Changing a nanobody's interface with the cyclase AcmA

The starting design was a 117-residue nanobody that sat against its target, aklanonic acid methyl ester cyclase AcmA, using all three CDR loops and part of its framework. Nothing here was measured: structures and binding effects alike were computational predictions.

Target sequence: MPTMENHKESVRKFYDAIWNNNEKSIIPELLSEDFVFRGSLGLVQRGHKGFAIYMDFVRSALANYRCEIVDMVAEGDKLYARMLYTGVHQGELFGYAPTHGKIKWDGVAVFTFENGKITELWVLGDVQNVIRQLSRYLD

Starting design: EVQLVESGGGLVQPGGSLTLSCAASGFTDDDTVIAWYRQAPGKKRELVAFIGEGGEEVYMDSVKGRFTISRDNAKNSVYLQMNSLRAEDTAVYYCAASVNFFQFDSWGQGTLVTVSS

Folding the sequences together gives this model.
């Protein structure tokens, strides 16, 4: 089976199962034990436990948080995805108390694969846009 | 028990400059995001700028190009260089720290910046 098709399927499952359906039991299937997640501001989460804690934070801050793959390209051991993120601001985020407003922002996710598992995820999200949306909901 | 102490506030004329400092103590081993917030009289507190562990800088639109945030890890300090100050920059400026993803658990007492002729 083509490696590119396997990588795309893994990323679809990563977002659909783990993020969109909160199926943490899939984490060991998709992510390596030494998985490294680098977020937009350089903060790093390590391993399955570190990533699960990050997931719990995001879902506590954003109700109905969803990750939508807009487009993706796979080559070699890499996959690049354009992402659209949506959610409802229900918990503290960037120092803003819950506004209960809907937010939507774009980002890029870069996945690195080794031995059929994701070993790295590098995300660059449009944090400036998020902050603008949060500040506009404040009276 | 992170503690943050701001300094450098004062009275300055429009068009002037000021440097705010945030000295941090009590950090453990984890990555920390440091931010500056401000609150003008009768207004809600708003983000001014923050700096990530990897050096990424984020600014509110109204200060972009005028303010610069920087970090000196050896001194556990973060600075806000404020240039081309305007009357609307008058506020109490707060330093804040997060050891969790962008939840700011620790706040300083604030330092007052007044921009007035």
């Amino acid at each position: 089976m083509p490696t590119m098709e396997n990588h795309k399927e893994s990323v679809r499952k990563f977002y659909d199962a783990i993020w969109n359906n909160n199926e943490k039991s899939i984490i060991p299937e998709l992510l390596s034990e030494d998985f490294v997640f680098r977020g937009s501001l350089g903060l790093v989460q390590r391993g399955h436990k570190g990533f699960a804690i990050y997931m719990d934070f995001v879902r506590s801050a954003l109700a109905n948080y969803r990750c939508e793959i807009v487009d993706m390209v796979a080559e070699g051991d890499k996959l690049y995805a354009r992402m659209l993120y949506t959610g409802v601001h229900q918990g503290e985020l960037f120092g803003y108390a819950p506004t209960h407003g809907k937010i939507k922002w774009d980002g890029v996710a870069v996945f690195t694969f080794e031995n059929g598992k994701i070993t790295e995820l590098w995300v660059l999200g449009d944090v400036q846009n998020v902050i603008r949306q949060l500040s506009r909901y404040l009276d | 028990e992170v503690q943050l102490v701001e300094s450098g506030g004062g009275l300055v004329q429009p068009g002037g400059s000021l440097t705010l400092s945030c000295a941090a103590s009590g950090f453990t081993d984890d990555d920390t995001v440091i931010a500056w917030y401000r609150q003008a009289p009768g207004k809600k507190r708003e983000l001014v700028a923050f700096i990530g562990e990897g050096g990424e800088e984020v600014y509110m639109d109204s200060v972009k190009g005028r303010f610069t945030i920087s970090r000196d890890n050896a001194k556990n300090s973060v600075y806000l260089q404020m240039n081309s100050l305007r009357a609307e920059d008058t506020a109490v400026y707060y330093c804040a720290a997060s050891v969790n993803f962008f939840q700011f658990d620790s706040w300083g007492q604030g330092t007052l910046v007044t921009v007035s002729s």

Numbering runs sequentially along each chain, not by an antibody scheme. In the binder's CDR3, F101 lay against the target's helical Y54 and F57, while F102 touched target L41 and F94 and formed a backbone hydrogen bond with the latter. CDR1 rested on target L43, and CDR2 reached from target L41 to the helix carrying V127, Q128 and I131. From the framework, Y37 hydrogen-bonded to the backbone of target F94 and G95, L47 met target Y96 and I131, and D61 formed a salt bridge with target R132.

Trial 1 made F101→R + F102→L, and predicted binding was worse than for the starting design, which remained the current lead. The variant could not be placed reliably on the target, so its contacts were unknown. Removing two rings from largely hydrophobic patches, and putting a charge in place of one, probably weakened the hold of CDR3.

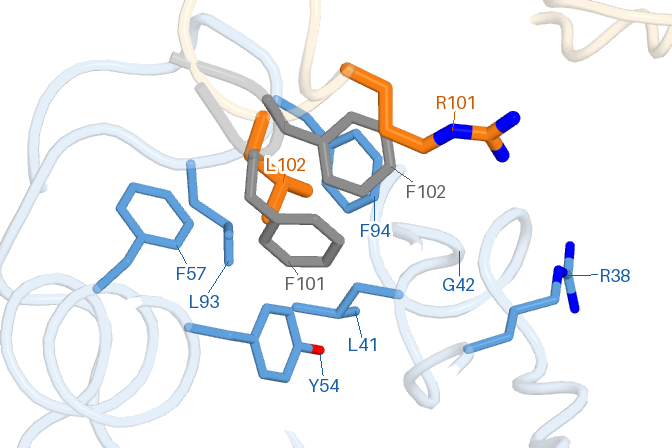
Binder F101→R + F102→L near target L41, Y54, F57 and F94, with old side chains gray, new ones orange and target residues blue. Throughout, dashed lines are the polar contacts of just the one model drawn; some don't hold up in repeat predictions, and the text doesn't count them.

In trial 2, the complex bearing F50→L + Q103→R was predicted to be tighter than with the current lead, and both changes were kept. The smaller binder L50 still met target L41 and F94 but no longer reached V127 or I131. Binder Q103 had rested on target F57, whereas R103 only grazed target E92. Leucine may have fitted more comfortably, or arginine may have benefited from the nearby negative charge, but the contacts alone did not explain the gain.

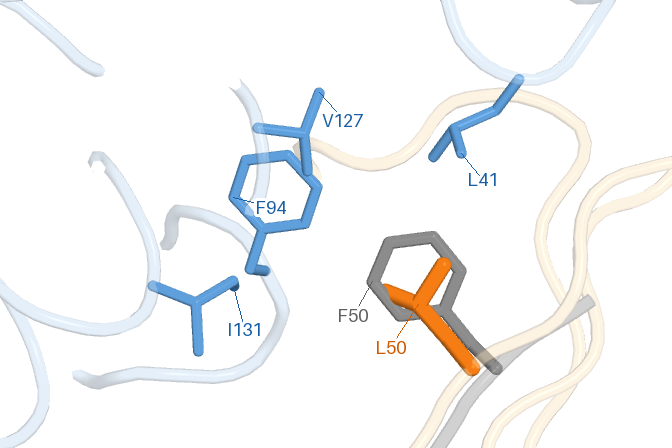
Binder F50→L with target L41, F94, V127 and I131.

Bearing V33→M + N100→F in trial 3, the binder was predicted to bind more strongly, and it became the current lead. Binder N100 had only brushed target L43 and F57, while F100 settled against I53 and F57. Binder M33 kept valine's contact with target L41 but not with L43. Elsewhere, binder R103 settled onto target E92, while binder V58 and D61 lost packing against target V127 and R132, respectively. Covering a hydrophobic helix face with a ring plausibly helped, though neither change was tested alone.

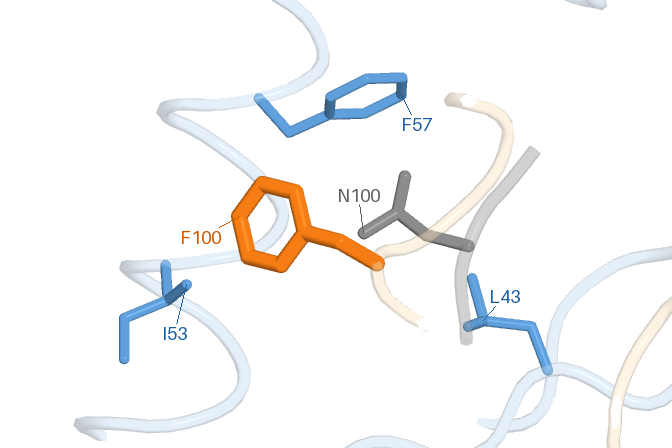
Binder N100→F with target L43, I53 and F57.

Trial 4 introduced F101→S + R103→K, which in the model bound far worse than the current lead. Binder F101 had by then spanned target L43, Q45, I53, Y54 and F57, and serine reached only F57. Binder K103 preserved the positive charge and the contact with target E92, and added F57. The loss of the broadly packed ring was therefore the likelier cause.

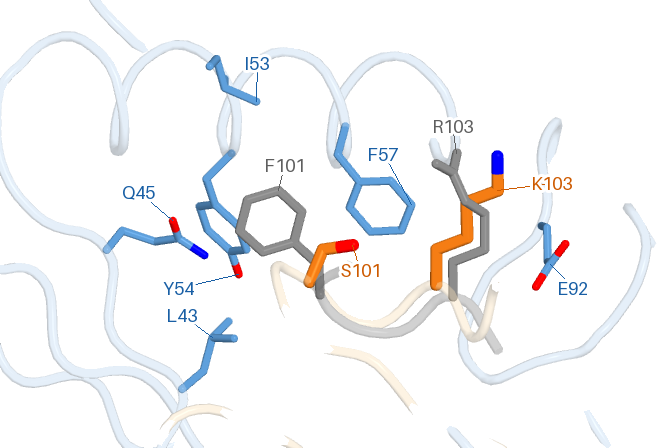
Binder F101→S + R103→K with target L43, Q45, I53, Y54, F57 and E92.

Under G52→D + R103→S in trial 5, computed binding was far worse, and no dependable bound arrangement emerged. Binder G52 had lain just within reach of target L41, so aspartate may have crowded a charge against that nonpolar side chain. Serine also removed the long, positive side chain that had met target E92. Either could have been costly.

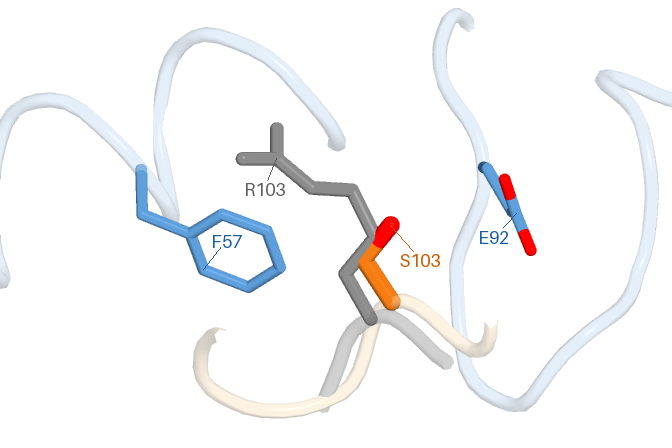
Binder R103→S with target F57 and E92.

With E53→P + F100→N in trial 6, the complex was expected to be looser than with the current lead. Binder E53 had touched target G42 and shared a backbone hydrogen bond with L41. Proline, which has no backbone NH and restricts a loop's shape, lay on target L43 instead. Back at asparagine, binder position 100 traded packing on target I53 and F57 for a backbone hydrogen bond to Q45. Target L43 also passed from binder F101 to F102. Both changes gave up contacts that may have mattered.

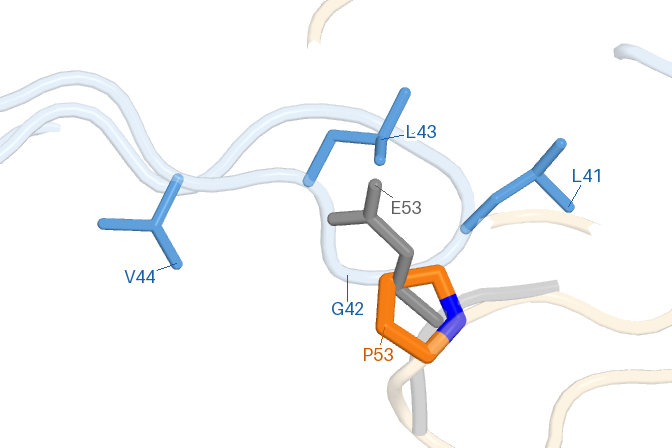
Binder E53→P with target L41, G42, L43 and V44.

Carrying M33→W + F104→N in trial 7, the binder was predicted to bind far less strongly. Its position on the target became too uncertain to read. Binder M33 had touched target L41, where tryptophan may have been too bulky. Binder F104 had lain on target F94 while its backbone bonded to E92, and a small polar asparagine would be a poor substitute for that ring.

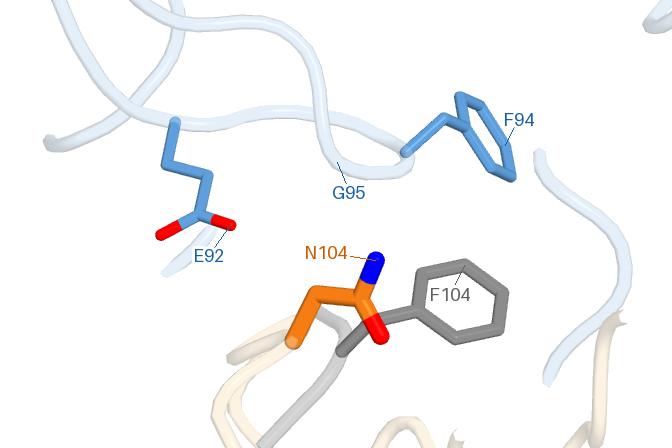
Binder F104→N with target E92, F94 and G95.

Versus the current lead, G54→N + V58→I in trial 8 bound better in the prediction, and both changes were carried forward. Binder G54 had made no lasting contact, but N54 nestled against target L41 and G42 and formed a backbone-to-backbone hydrogen bond with L41. Binder I58, one carbon larger than valine, exchanged the target's polar Q128 for its nonpolar L41 and V127. Binder F102 also gained target L43. Together, the changes appeared to enclose the target's L41 loop more fully.

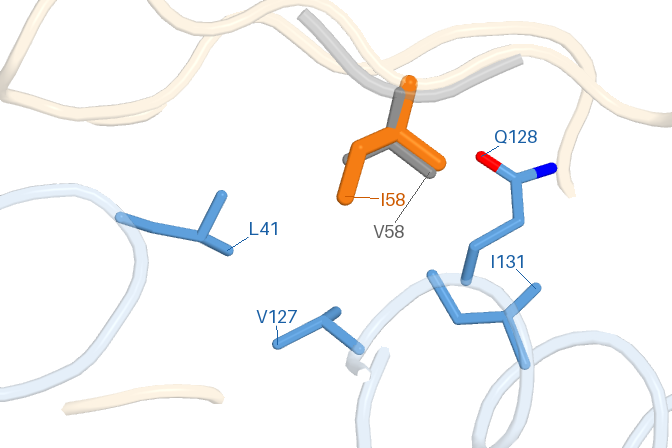
Binder V58→I with target L41, V127, Q128 and I131.

Under E56→F + F104→Y in trial 9, predicted binding was far worse. Binder position 56 still touched target L41, and Y104 still lay on target F94 and G95 but lost the backbone hydrogen bond to E92. Binder N54 swapped its backbone bond with target L41 for a bond to S40, and binder F101 lost target I53 and F57. Binder M33 and F100 picked up target L43 and Q45, respectively. Such scattered effects suggested that the loops had shifted into a poorer fit.

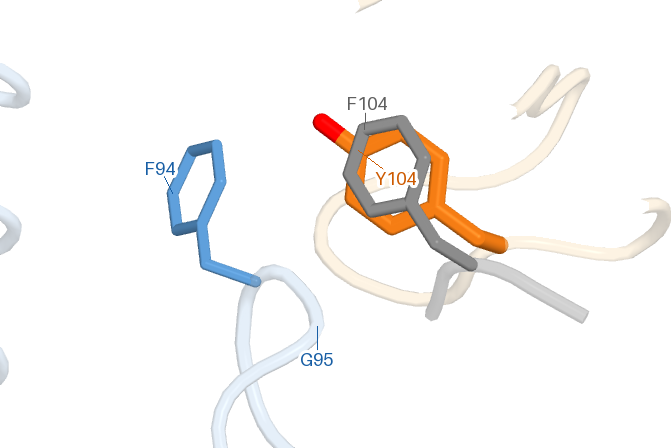
Binder F104→Y with target F94 and G95.

In trial 10, the complex bearing Y59→V + F101→I was modelled as far looser than with the current lead. Binder V59 retained the backbone hydrogen bond to target Q128. Binder I101 held target Y54 and F57 but gave up L43, Q45 and I53, perhaps because a compact, branched side chain covers less than a flat ring. Binder E53 and N54 also lost their backbone bonds with target L41, although binder E56 gained a hydrogen bond there.

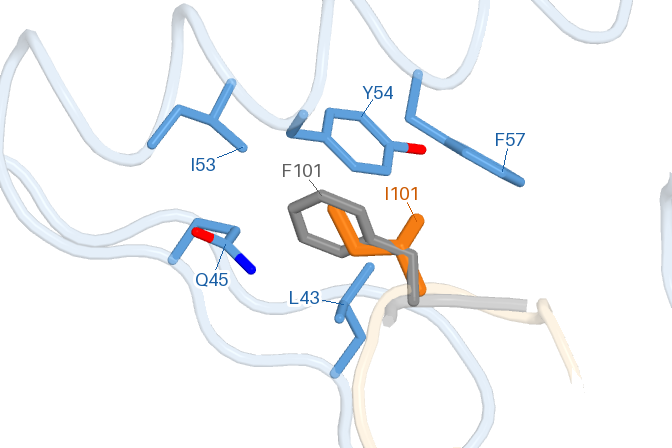
Binder F101→I with target L43, Q45, I53, Y54 and F57.

Given E53→P + I58→Y in trial 11, the binder was expected to bind far less strongly. Binder P53 touched target G42 and L43 without the backbone bond to L41, and binder Y58 met target Q128 and I131 in place of L41 and V127. Binder N54 lost its hold on target L41 and G42. A salt bridge from binder E56 to target R38 and a hydrogen bond from binder D61 to target Q128 apparently could not repay the loosened grip on that loop.

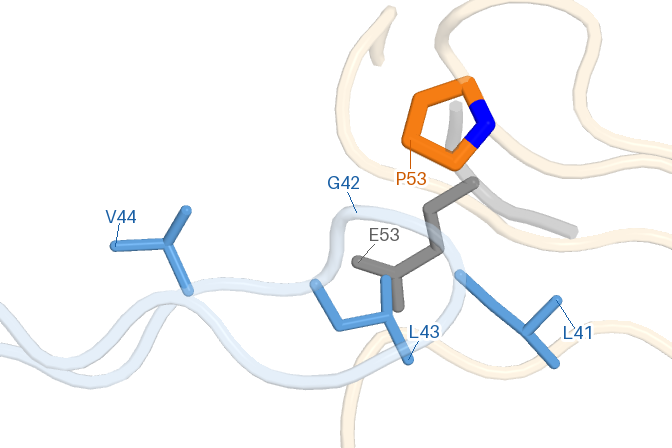
Binder E53→P beside the target stretch from L41 to V44.

Trial 12 paired L50→E + F104→N, computed to bind far worse than the current lead. No trustworthy placement was found. Binder L50 had touched target L41 and F94, where burying a carboxylate would be expensive, and binder F104 had covered target F94 and G95. Target F94 thus stood to lose two nonpolar partners at once.

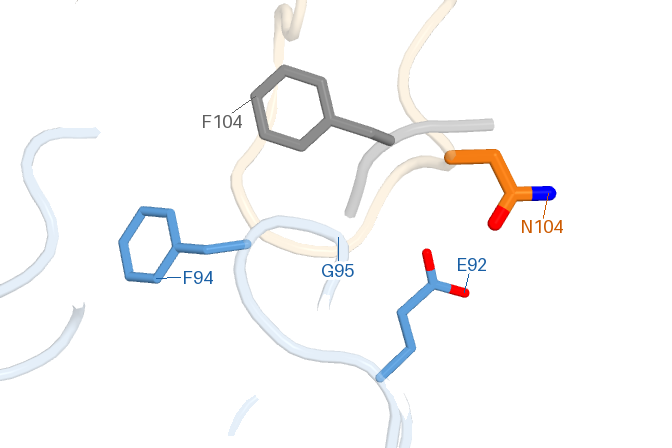
Binder F104→N beside target loop residues E92, F94 and G95.

Under E53→P + E56→R in trial 13, modelled binding was worse. Binder P53 again touched target G42 and L43 and lacked the backbone bond to L41. Binder R56 left target L41 to meet L124 and hydrogen-bond to the backbone of S40, while binder N54 added bonds to target S40 and L41. However, binder F101 lost target L43, and both R103's packing and F104's backbone bond to target E92 disappeared. The gains in CDR2 seemed to come at the expense of CDR3.

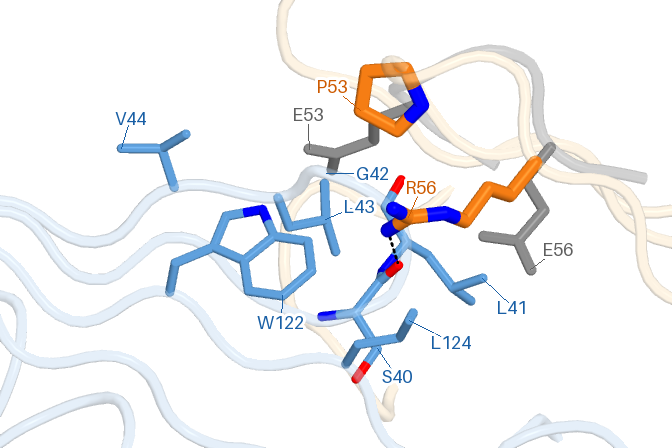
Binder E53→P + E56→R with target S40, L41, G42, L43 and L124.

With Y59→N + R103→Y in trial 14, the predicted complex was far looser than with the current lead. Binder N59 kept the backbone bond to target Q128. Binder Y103 touched target F57 as well as E92 but offered no complementary charge. Backbone bonds from binder F104 to target E92 and from binder N54 to target L41 were lost, which may have outweighed new contacts such as binder M33 on target F94.

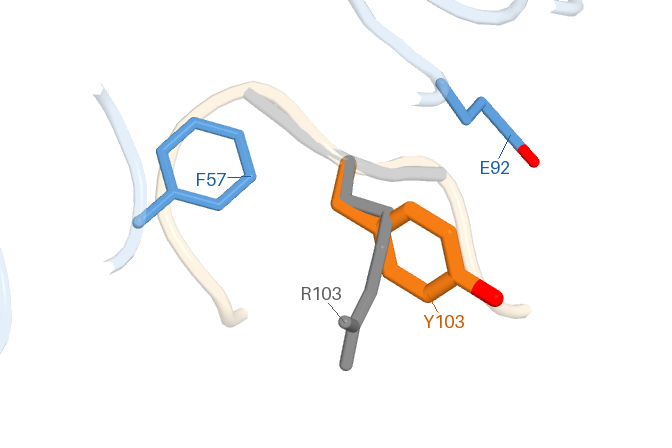
Binder R103→Y with target F57 and E92.

Bearing Y59→L + F101→L in trial 15, the binder was predicted to bind far less strongly. Binder L59 preserved the backbone bond to target Q128, while L101 kept target L43, Y54 and F57 but missed Q45 and I53. Binder K44 came away from target L138, and binder L47 and N54 lost backbone bonds to target Y96 and L41, respectively. Hydrophobicity alone may not have sufficed at position 101, though losing the tyrosine could also have contributed.

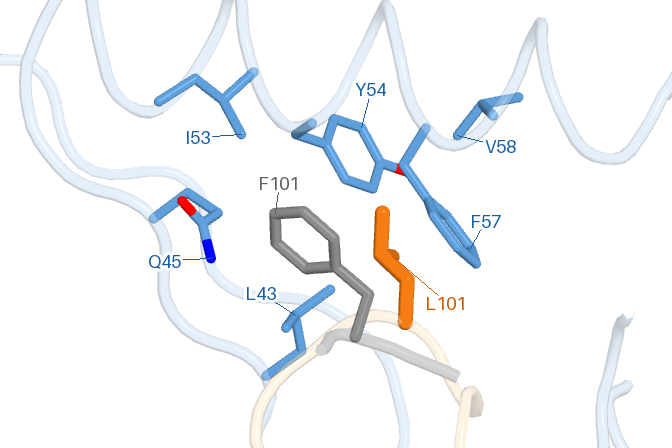
Binder F101→L with target L43, Q45, I53, Y54 and F57.

The best design overall came from trial 8. It carried V33→M + F50→L + G54→N + V58→I + N100→F + Q103→R and was predicted to bind far better than the start, with a confidently modelled interface.

Final design: EVQLVESGGGLVQPGGSLTLSCAASGFTDDDTMIAWYRQAPGKKRELVALIGENGEEIYMDSVKGRFTISRDNAKNSVYLQMNSLRAEDTAVYYCAASVFFFRFDSWGQGTLVTVSS

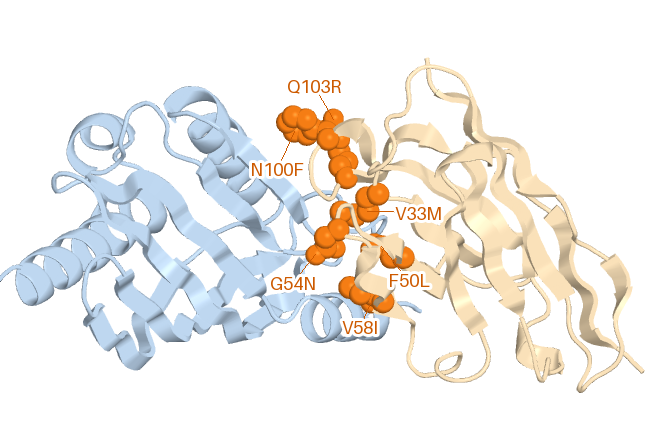
The whole final complex, with the target pale blue, the binder pale orange and side chains that differ from the start as orange spheres.

The predictions favored a binder that covered this target's hydrophobic patches while hydrogen-bonding to its loop backbones. In CDR3, that meant phenylalanines at 100 and 101 against the target helix bearing I53, Y54 and F57, phenylalanines at 102 and 104 around target F94, and arginine at 103 beside target E92. Around target L41, they favored medium-sized nonpolar side chains at binder 33, 50 and 58, with backbone bonds from E53 and N54. Framework Y37, L47 and D61 supported the interface but were never varied.

The predictions disfavored designs that replaced F101, F102 or F104, or that put proline at binder 53, acidic residues at 50 or 52, or large rings at 33, 56 or 58. Designs replacing binder Y59 also fared poorly, even though its backbone bond survived. Because changes always came in pairs, each single-position preference is an inference. The broadest pattern was that added contacts did not improve predicted binding when existing backbone bonds to target L41 or E92 were lost.